# Fitting a nanobody to a Eubacterium VapC toxin

A largely helical surface that mixes greasy side chains with acidic and polar ones poses a chemical problem: a binder must cover it while making up for the water that the polar groups lose. Here that surface belongs to a VapC family toxin from a Eubacterium type II toxin-antitoxin system, and the binder is a nanobody (VHH).

Target sequence: MTILFDANAVLRFILNDNEEMANEVEEILQKETVSLSIEVLAEIVYVLEKVYSVSREDISEGLLYFIKNENIQLTVPDIAETALSTFATKKLDFVDCVLFAYHSNLHYEVFTFDKKLQRLLKNV

Starting nanobody: QVQLVESGGGLVQAGGSLRLSCTASGYRTIRVDMAWYRQAPGKERELVAAIDYDGSTDYADSVKGRFTISRDNTKNTVSLQMDSLKPEDTAVYYCNAEEYSYVGPNSKDFWGQGTQVTVSS

This is the structural model for those sequences.
Amino acid sequence: MTILFDANAVLRFILNDNEEMANEVEEILQKETVSLSIEVLAEIVYVLEKVYSVSREDISEGLLYFIKNENIQLTVPDIAETALSTFATKKLDFVDCVLFAYHSNLHYEVFTFDKKLQRLLKNV
Amino acid sequence: QVQLVESGGGLVQAGGSLRLSCTASGYRTIRVDMAWYRQAPGKERELVAAIDYDGSTDYADSVKGRFTISRDNTKNTVSLQMDSLKPEDTAVYYCNAEEYSYVGPNSKDFWGQGTQVTVSS
């Protein structure tokens, strides 16, 4: 059976700030394949940065380790990995890092008015 | 459900060696710091040696040069090699693990049941 996690479920588990909720999430991860959408990942990144004031580097490192769990399925795992790595080092919103990842990995042409993103796309 | 299982304690004569082992299971993250503590009768529990998840080590002054902490992440095992043992090293030795969350500052401590080390004259 495949289960979709929402952002709060993942946040409770990766922050480990509520023992009961984290245990419930862990039990599902041990028994089931869990799907994580890029939209939910983006919400997680936003909340970690803007609400919890976690650094971009720590967000990237923690989430990259988290998604290595074999029971977690991303529809676009290579995109997620590249976007998280880009987020750690570039001053771009995470969604823009996802756009960059599509360009870099899958050769999409990206149309944007953002000059920072334009510059990054040009150097690929 | 983190579980820590210690082994390797026992009776040894002064100048001898022992190797303590602690096998850990049930971690959620790879961010786990491990340590050995000891407690002699009538004394407070004290740090003996620590090793963090990236391999950095720290030792109590009383054991530097005689004890070596090491870890094998493939077996989730931490070991304490104790050489040149002295009667003053007699204590119950406890394995400790501190597991950090994937993100943020939260952590949890876990303790083994302890293993007796007795060093006779």
């Amino acid at each position: 059976m495949t289960i979709l996690f929402d952002a709060n479920a993942v946040l409770r588990f990766i922050l480990n700030d509520n023992e009961e909720m984290a245990n419930e999430v862990e039990e599902i991860l041990q028994k089931e394949t869990v799907s994580l959408s890029i939209e939910v990942l983006a919400e997680i990144v936003y909340v970690l940065e803007k609400v919890y004031s976690v650094s971009r580097e720590d967000i990237s490192e923690g989430l990259l380790y988290f998604i290595k769990n074999e029971n977690i399925q991303l529809t676009v795992p290579d995109i997620a990995e590249t976007a998280l790595s880009t987020f750690a080092t570039k001053k771009l919103d995470f969604v823009d890092c996802v756009l960059f990842a599509y360009h870099s990995n899958l050769h999409y042409e990206v149309f944007t008015f953002d000059k920072k993103l334009q510059r990054l796309l040009k150097n690929v | 459900q983190v579980q820590l299982v210690e082994s390797g304690g026992g009776l040894v004569q002064a100048g001898g060696s022992l190797r303590l082992s602690c096998t850990a299971s049930g971690y959620r993250t790879i961010r786990v710091d491990m340590a050995w503590y000891r407690q002699a009768p009538g004394k407070e529990r004290e740090l003996v040696a620590a090793i963090d998840y990236d391999g950095s080590t720290d030792y109590a002054d009383s054991v530097k040069g005689r004890f070596t902490i090491s870890r094998d992440n493939t077996k989730n095992t931490v070991s304490l090699q104790m050489d040149s043992l002295k009667p003053e090293d007699t204590a119950v030795y406890y394995c400790n693990a501190e597991e950090y969350s994937y993100v943020g500052p939260n952590s949890k401590d876990f303790w083994g049941q302890g293993t007796q080390v007795t060093v006779s004259s």

All structures and binding outcomes are computed predictions, not measurements. Each step makes one or more swaps in the parent sequence, meaning the best design so far. Swaps are always in the binder, and numbering is sequential along each chain, without an antibody scheme.

## 1. R28G

This swap removes a CDR1 arginine whose contacts are unknown, since the starting design has no reliable placement on the target. Judged against the parent sequence, R28G confers diminished predicted binding. The variant cannot be placed either, so contacts offer no explanation.

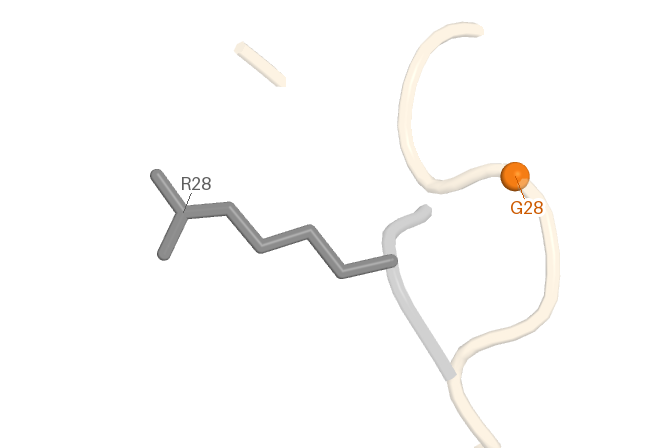
R28G, with the old binder laid onto the new pose (old side chain gray, new orange); target residues, blue in close-ups, are too distant to be drawn here. Each close-up shows one of several predicted models, with close polar atoms joined by dashes; some don't hold up in repeat predictions, and the text doesn't count them.

## 2. I30Y

CDR1 residue I30, also without known contacts, becomes tyrosine. With I30Y in the binder, predicted affinity rises sharply, and the swap is carried forward. The complex now has a credible pose, with Y30 against target E61, G62 and Y65. Glycine leaves room on a helix face, which a broad ring plausibly fills better than branched isoleucine.

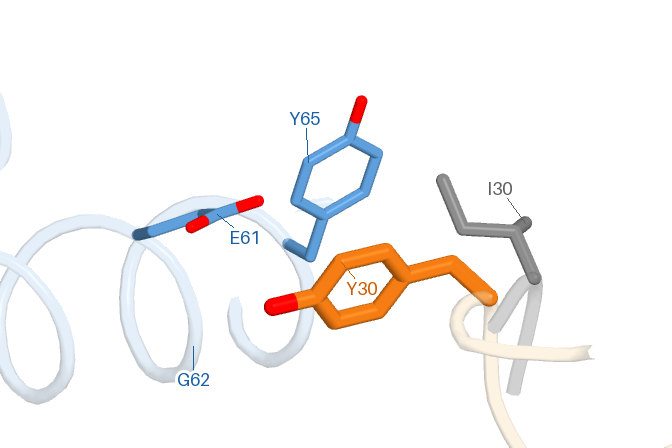
I30Y with target E61, G62 and Y65.

## 3. R28S + Y30I + Y102W

Binder R28 lies against target F13, A22 and E26, hydrogen bonds to N16 and N23, and forms a salt bridge with E26. In CDR3, Y102 contacts target F13, I14, Y65 and F66 and pairs its backbone with that of I14. Both change, while Y30 reverts. Modelled engagement wanes greatly, leaving no dependable pose. Given step 2, losing Y30 may be enough to explain this.

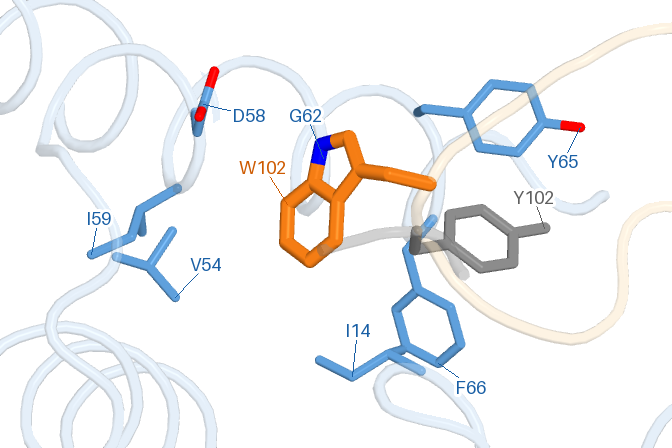
Y102W amid target residues including I14, Y65 and F66.

## 4. Y30I + Y53K + V103I

Y30 reverts alongside swaps at Y53 in CDR2, which grazes target E61, and V103 in CDR3, which touches target I14, L15 and L48 and shares a backbone hydrogen bond with I14. The combination confers much weaker predicted binding than the parent sequence. Placement is uncertain, and the reversion obscures what the other swaps do.

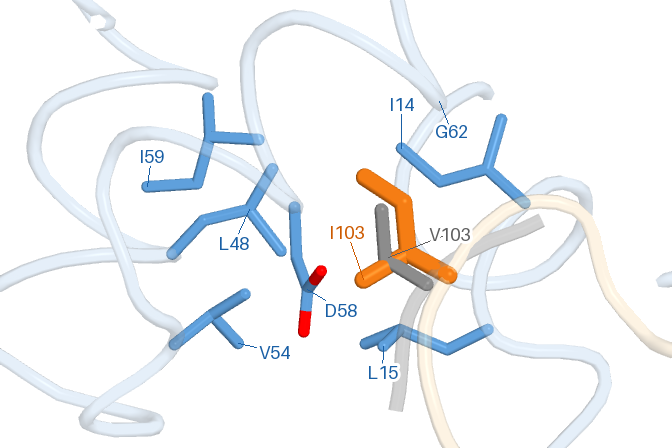
V103I amid target residues including I14, L15 and L48.

## 5. R28N

Asparagine replaces the arginine that spans target F13, N16, A22, N23 and E26. Predicted affinity falls steeply, and no trustworthy pose remains. A short, neutral amide can hydrogen bond, but probably lacks the reach and charge this patch needs.

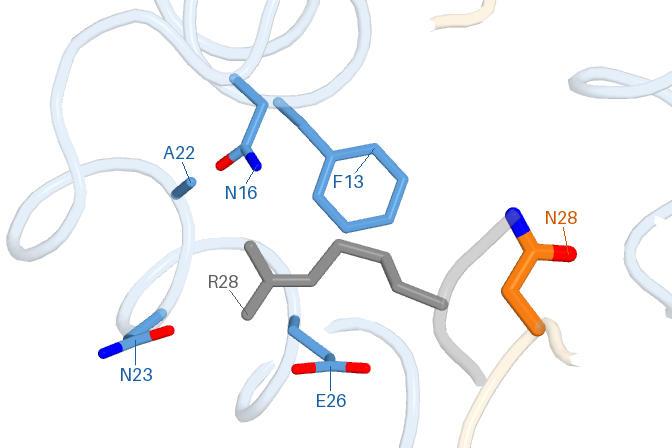
R28N laid onto the earlier design's pose, with target F13, N16, A22, N23 and E26.

## 6. D54R + K108R

Binder D54 in CDR2 has no consistent contact, while K108 in CDR3 forms a salt bridge with target E19. Modelled engagement intensifies, and both swaps join the parent sequence. R54 forms a salt bridge with target E61, whereas R108 only brushes target N16. Reversing a negative charge near E61 is the likelier benefit, though neither swap is tested alone.

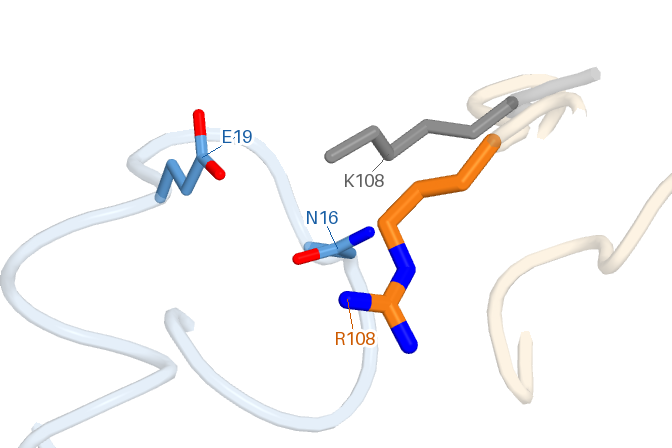
K108R with target N16 and E19.

## 7. R28W + Y30W + Y102H

These swaps alter R28 at target E26 and its neighbours, Y30 over target G62, and Y102 in the nonpolar patch around target F13 and F66. Together they confer greatly diminished predicted binding. With no reliable pose, the loss cannot be divided among them.

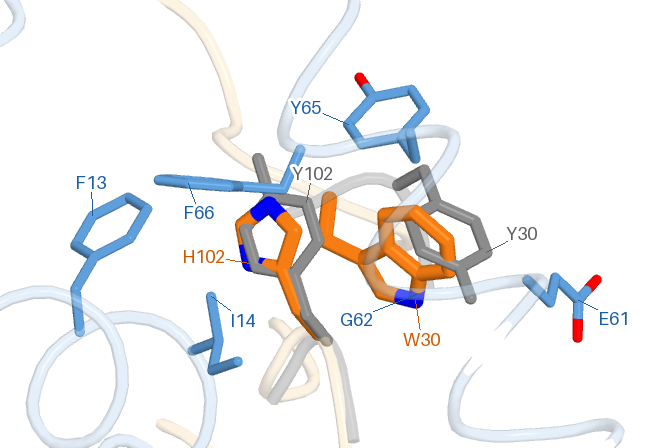
Y102H and Y30W with target F13, I14, E61, G62, Y65 and F66.

## 8. R54K

Lysine replaces the arginine paired with target E61. Predicted affinity roughly holds, and the parent sequence keeps R54. K54 makes no lasting contact, but binder Y30 gains a hydrogen bond to E61. The salt bridge appears dispensable, perhaps because that bond compensates or because nearby positive charge suffices.

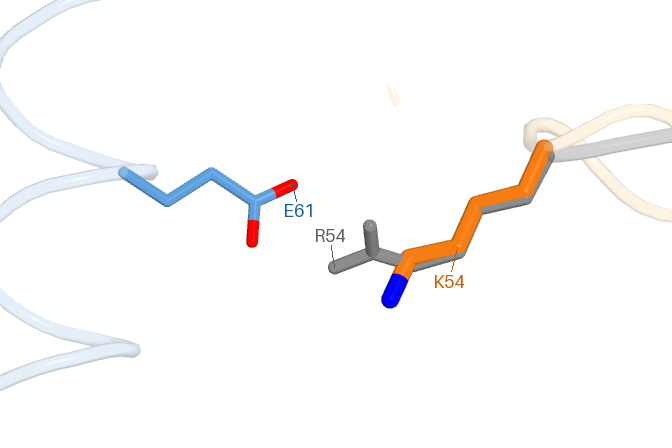
R54K with target E61.

## 9. Y30S + R54D

Y30, resting on target E61, G62 and Y65, shrinks to serine, and R54, paired with E61, returns to aspartate. Computed engagement wanes severely, and the binder has no clear placement. Losing the ring and restoring an acid near E61 could both contribute.

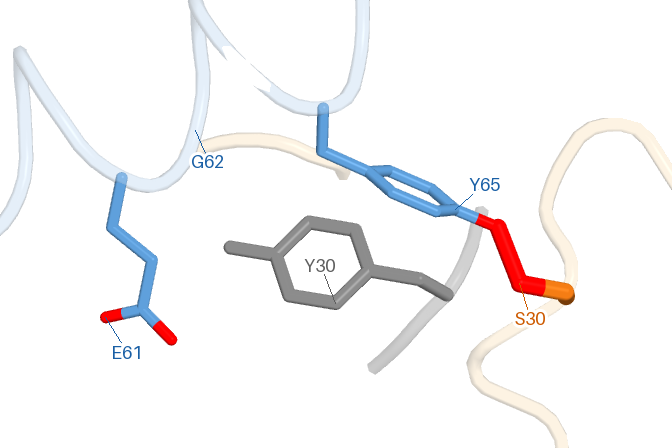
Y30S with target E61, G62 and Y65.

## 10. Y30D

Only the tyrosine covering target E61, G62 and Y65 changes here. Against the parent sequence, Y30D confers far poorer predicted binding, without a credible pose. Aspartate offers little packing surface and may also repel E61.

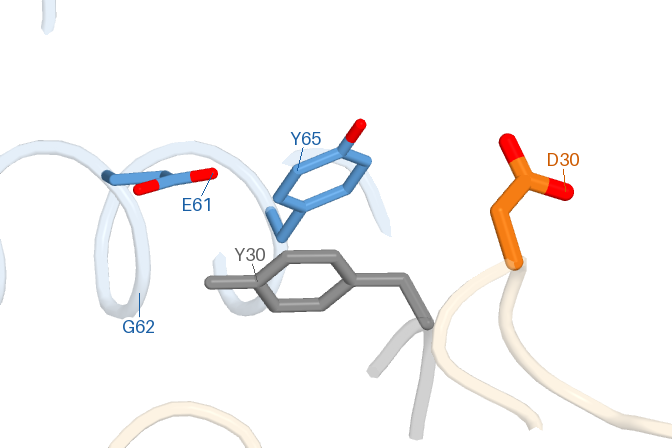
Y30D with target E61, G62 and Y65.

## 11. R54N + S101F

R54, which pairs with target E61, becomes neutral, and S101, a CDR3 residue against target L15, becomes bulky. Expected affinity falls a long way, and the pose becomes uncertain. Since step 8 tolerates losing the salt bridge, crowding by phenylalanine is a reasonable suspect, although the lost charge may matter too.

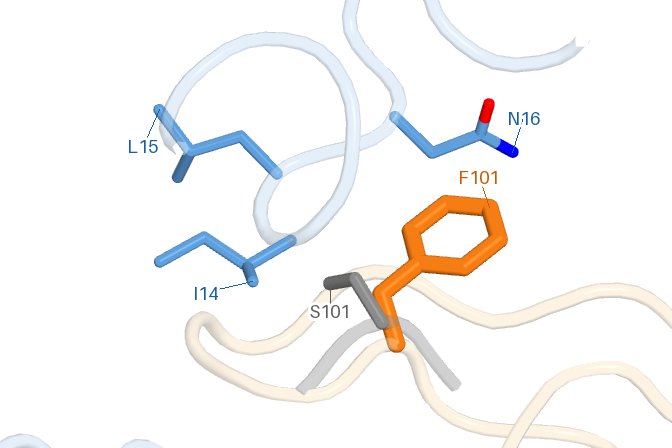
S101F with target I14, L15 and N16.

## 12. R28F

An aromatic ring replaces the arginine that lies on target F13 and A22 and bonds to N16, N23 and E26. Modelled engagement wanes sharply. F28 finds no stable contact, and binder Y53 loses a hydrogen bond to target E61. Bulk apparently cannot substitute for a flexible chain with a charged tip.

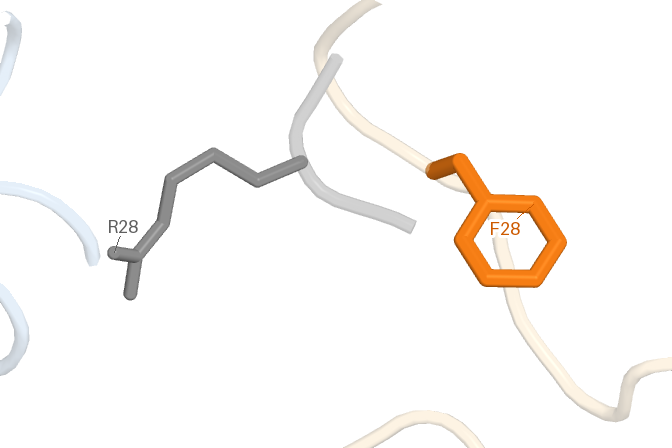
R28F, with the old binder laid onto the new pose and no target residue near enough to draw.

## 13. S101T

This swap adds a methyl group to the serine touching target L15. Compared with the parent sequence, it confers diminished predicted binding. T101 still touches L15, so the contacts do not explain the decline; a branched side chain may fit this loop less comfortably.

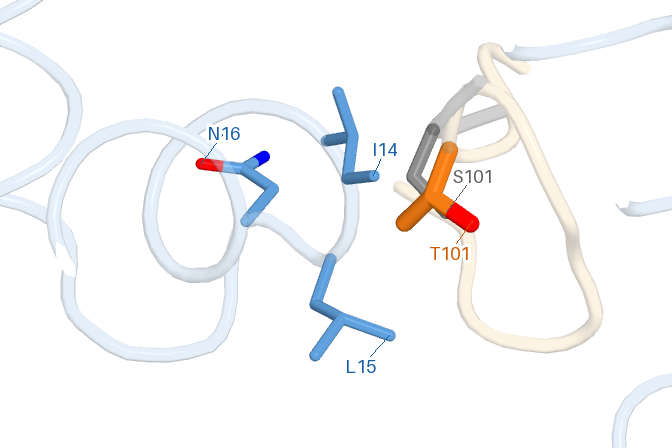
S101T with target I14, L15 and N16.

## 14. Y30W + N106I + R108H

Y30 covers target E61, G62 and Y65. In CDR3, N106 hydrogen bonds to the backbone of target L15 and contacts N16, which binder R108 also skims. With all three swapped, predicted affinity falls heavily.

W30 keeps target E61 and Y65 but loses G62, I106 touches target D17 and forfeits the hydrogen bond, and H108 rests on target N16. Binder V103 loses its backbone bond to target I14, while S101 gains a bond to that backbone. No single cause can be isolated.

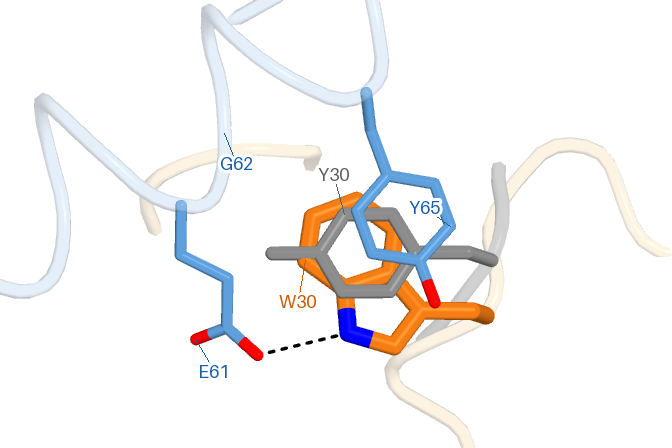
Y30W with target E61, G62 and Y65.

## 15. R28S + R54K + Y102F

The arginines paired with target E26 and E61 both change, and Y102, in the patch around target F13 and F66, loses its hydroxyl. Computed engagement wanes greatly. S28 scarcely reaches E26, K54 has no regular partner, and binder Y53 loses its hydrogen bond to E61. F102 retains the tyrosine's contacts except target G62. As R54K alone is neutral, R28S is the most probable cause.

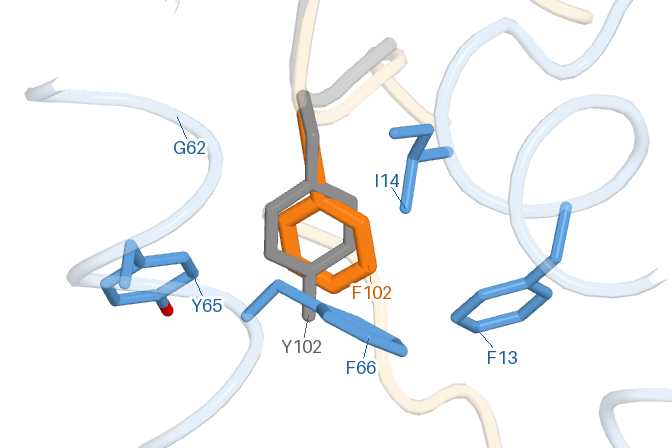
Y102F with target F13, I14, G62, Y65 and F66.

## 16. N106I

Isoleucine replaces the asparagine that touches target N16 and bonds to the L15 backbone. On its own, this swap confers weaker predicted binding. I106 lies against target D17, which presumably does not repay the lost hydrogen bond.

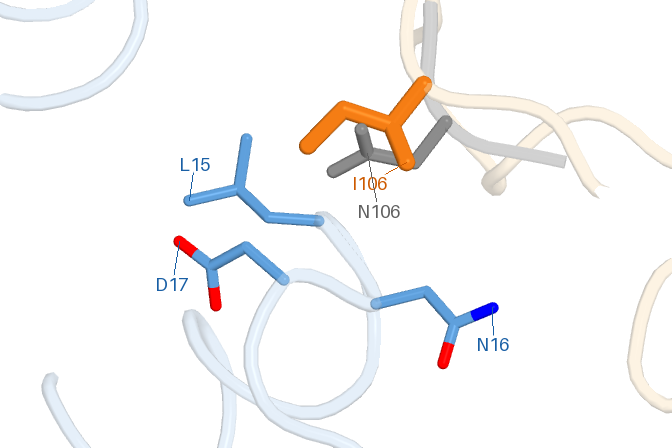
N106I with target L15, N16 and D17.

## 17. T29S + D52T + P105I

Binder T29 (CDR1), D52 (CDR2) and P105 (CDR3) all lack persistent target contacts. With these swaps, predicted affinity rises, and all three enter the parent sequence.

I105 settles against target L15 and Y52, while S29 and T52 still have no steady partners. Binder Y30 gains a hydrogen bond to target E61, and binder R31 gains a salt bridge to target D58 and a hydrogen bond to its backbone. Binder V103 gives up its contact with target L15 and its backbone bond to I14. Added nonpolar burial is a plausible benefit, but removing an acid or reshaping the loops may also help.

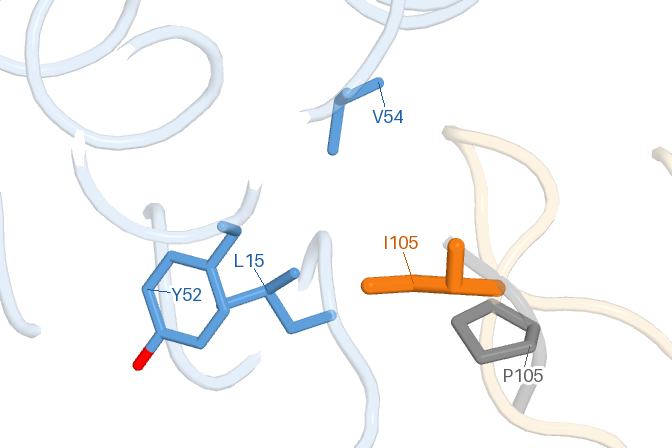
P105I with target L15, Y52 and V54.

## 18. Y53R

Binder Y53, which leans on target E61 and hydrogen bonds to it, becomes arginine. Modelled engagement wanes drastically, with no convincing pose. The ring's fit may matter more than another positive charge where binder R31 and R54 already meet E61.

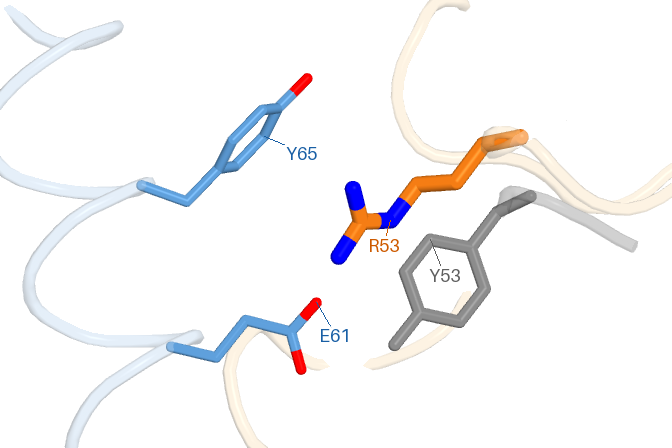
Y53R with target E61 and Y65.

## The resulting design

The best design comes from step 17 and carries T29S + I30Y + D52T + D54R + P105I + K108R. It is predicted to bind far better than the start, with a confidently modelled interface.

Final sequence: QVQLVESGGGLVQAGGSLRLSCTASGYRSYRVDMAWYRQAPGKERELVAAITYRGSTDYADSVKGRFTISRDNTKNTVSLQMDSLKPEDTAVYYCNAEEYSYVGINSRDFWGQGTQVTVSS

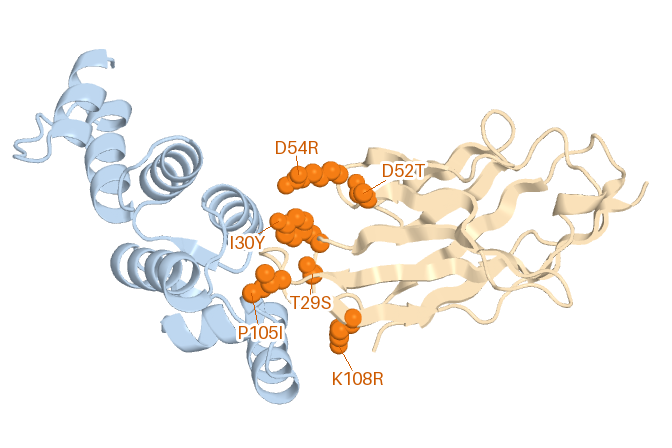
The whole final complex, target pale blue and binder pale orange, with side chains that differ from the start as orange spheres.

## What this target wants

The predictions favor two CDR1 anchors: tyrosine at binder position 30, covering target E61, G62 and Y65, and arginine at 28, reaching across target F13 and A22 to N16, N23, E19 and E26.

In CDR3, the favored design covers the nonpolar patch around target I14 and L15 with aromatic Y102 and aliphatic V103 and I105, supported by a small S101 and a hydrogen-bonding N106. Binder R31, Y53 and R54 meet the acidic region at target D58 and E61, and R108 pairs with target E19. Lysine serves about as well at binder position 54.

The predictions disfavor replacing R28 or Y30, enlarging S101, making N106 nonpolar, and exchanging Y53 for arginine. Even beside an acid, positive charge seems useful only where the side chain also fits.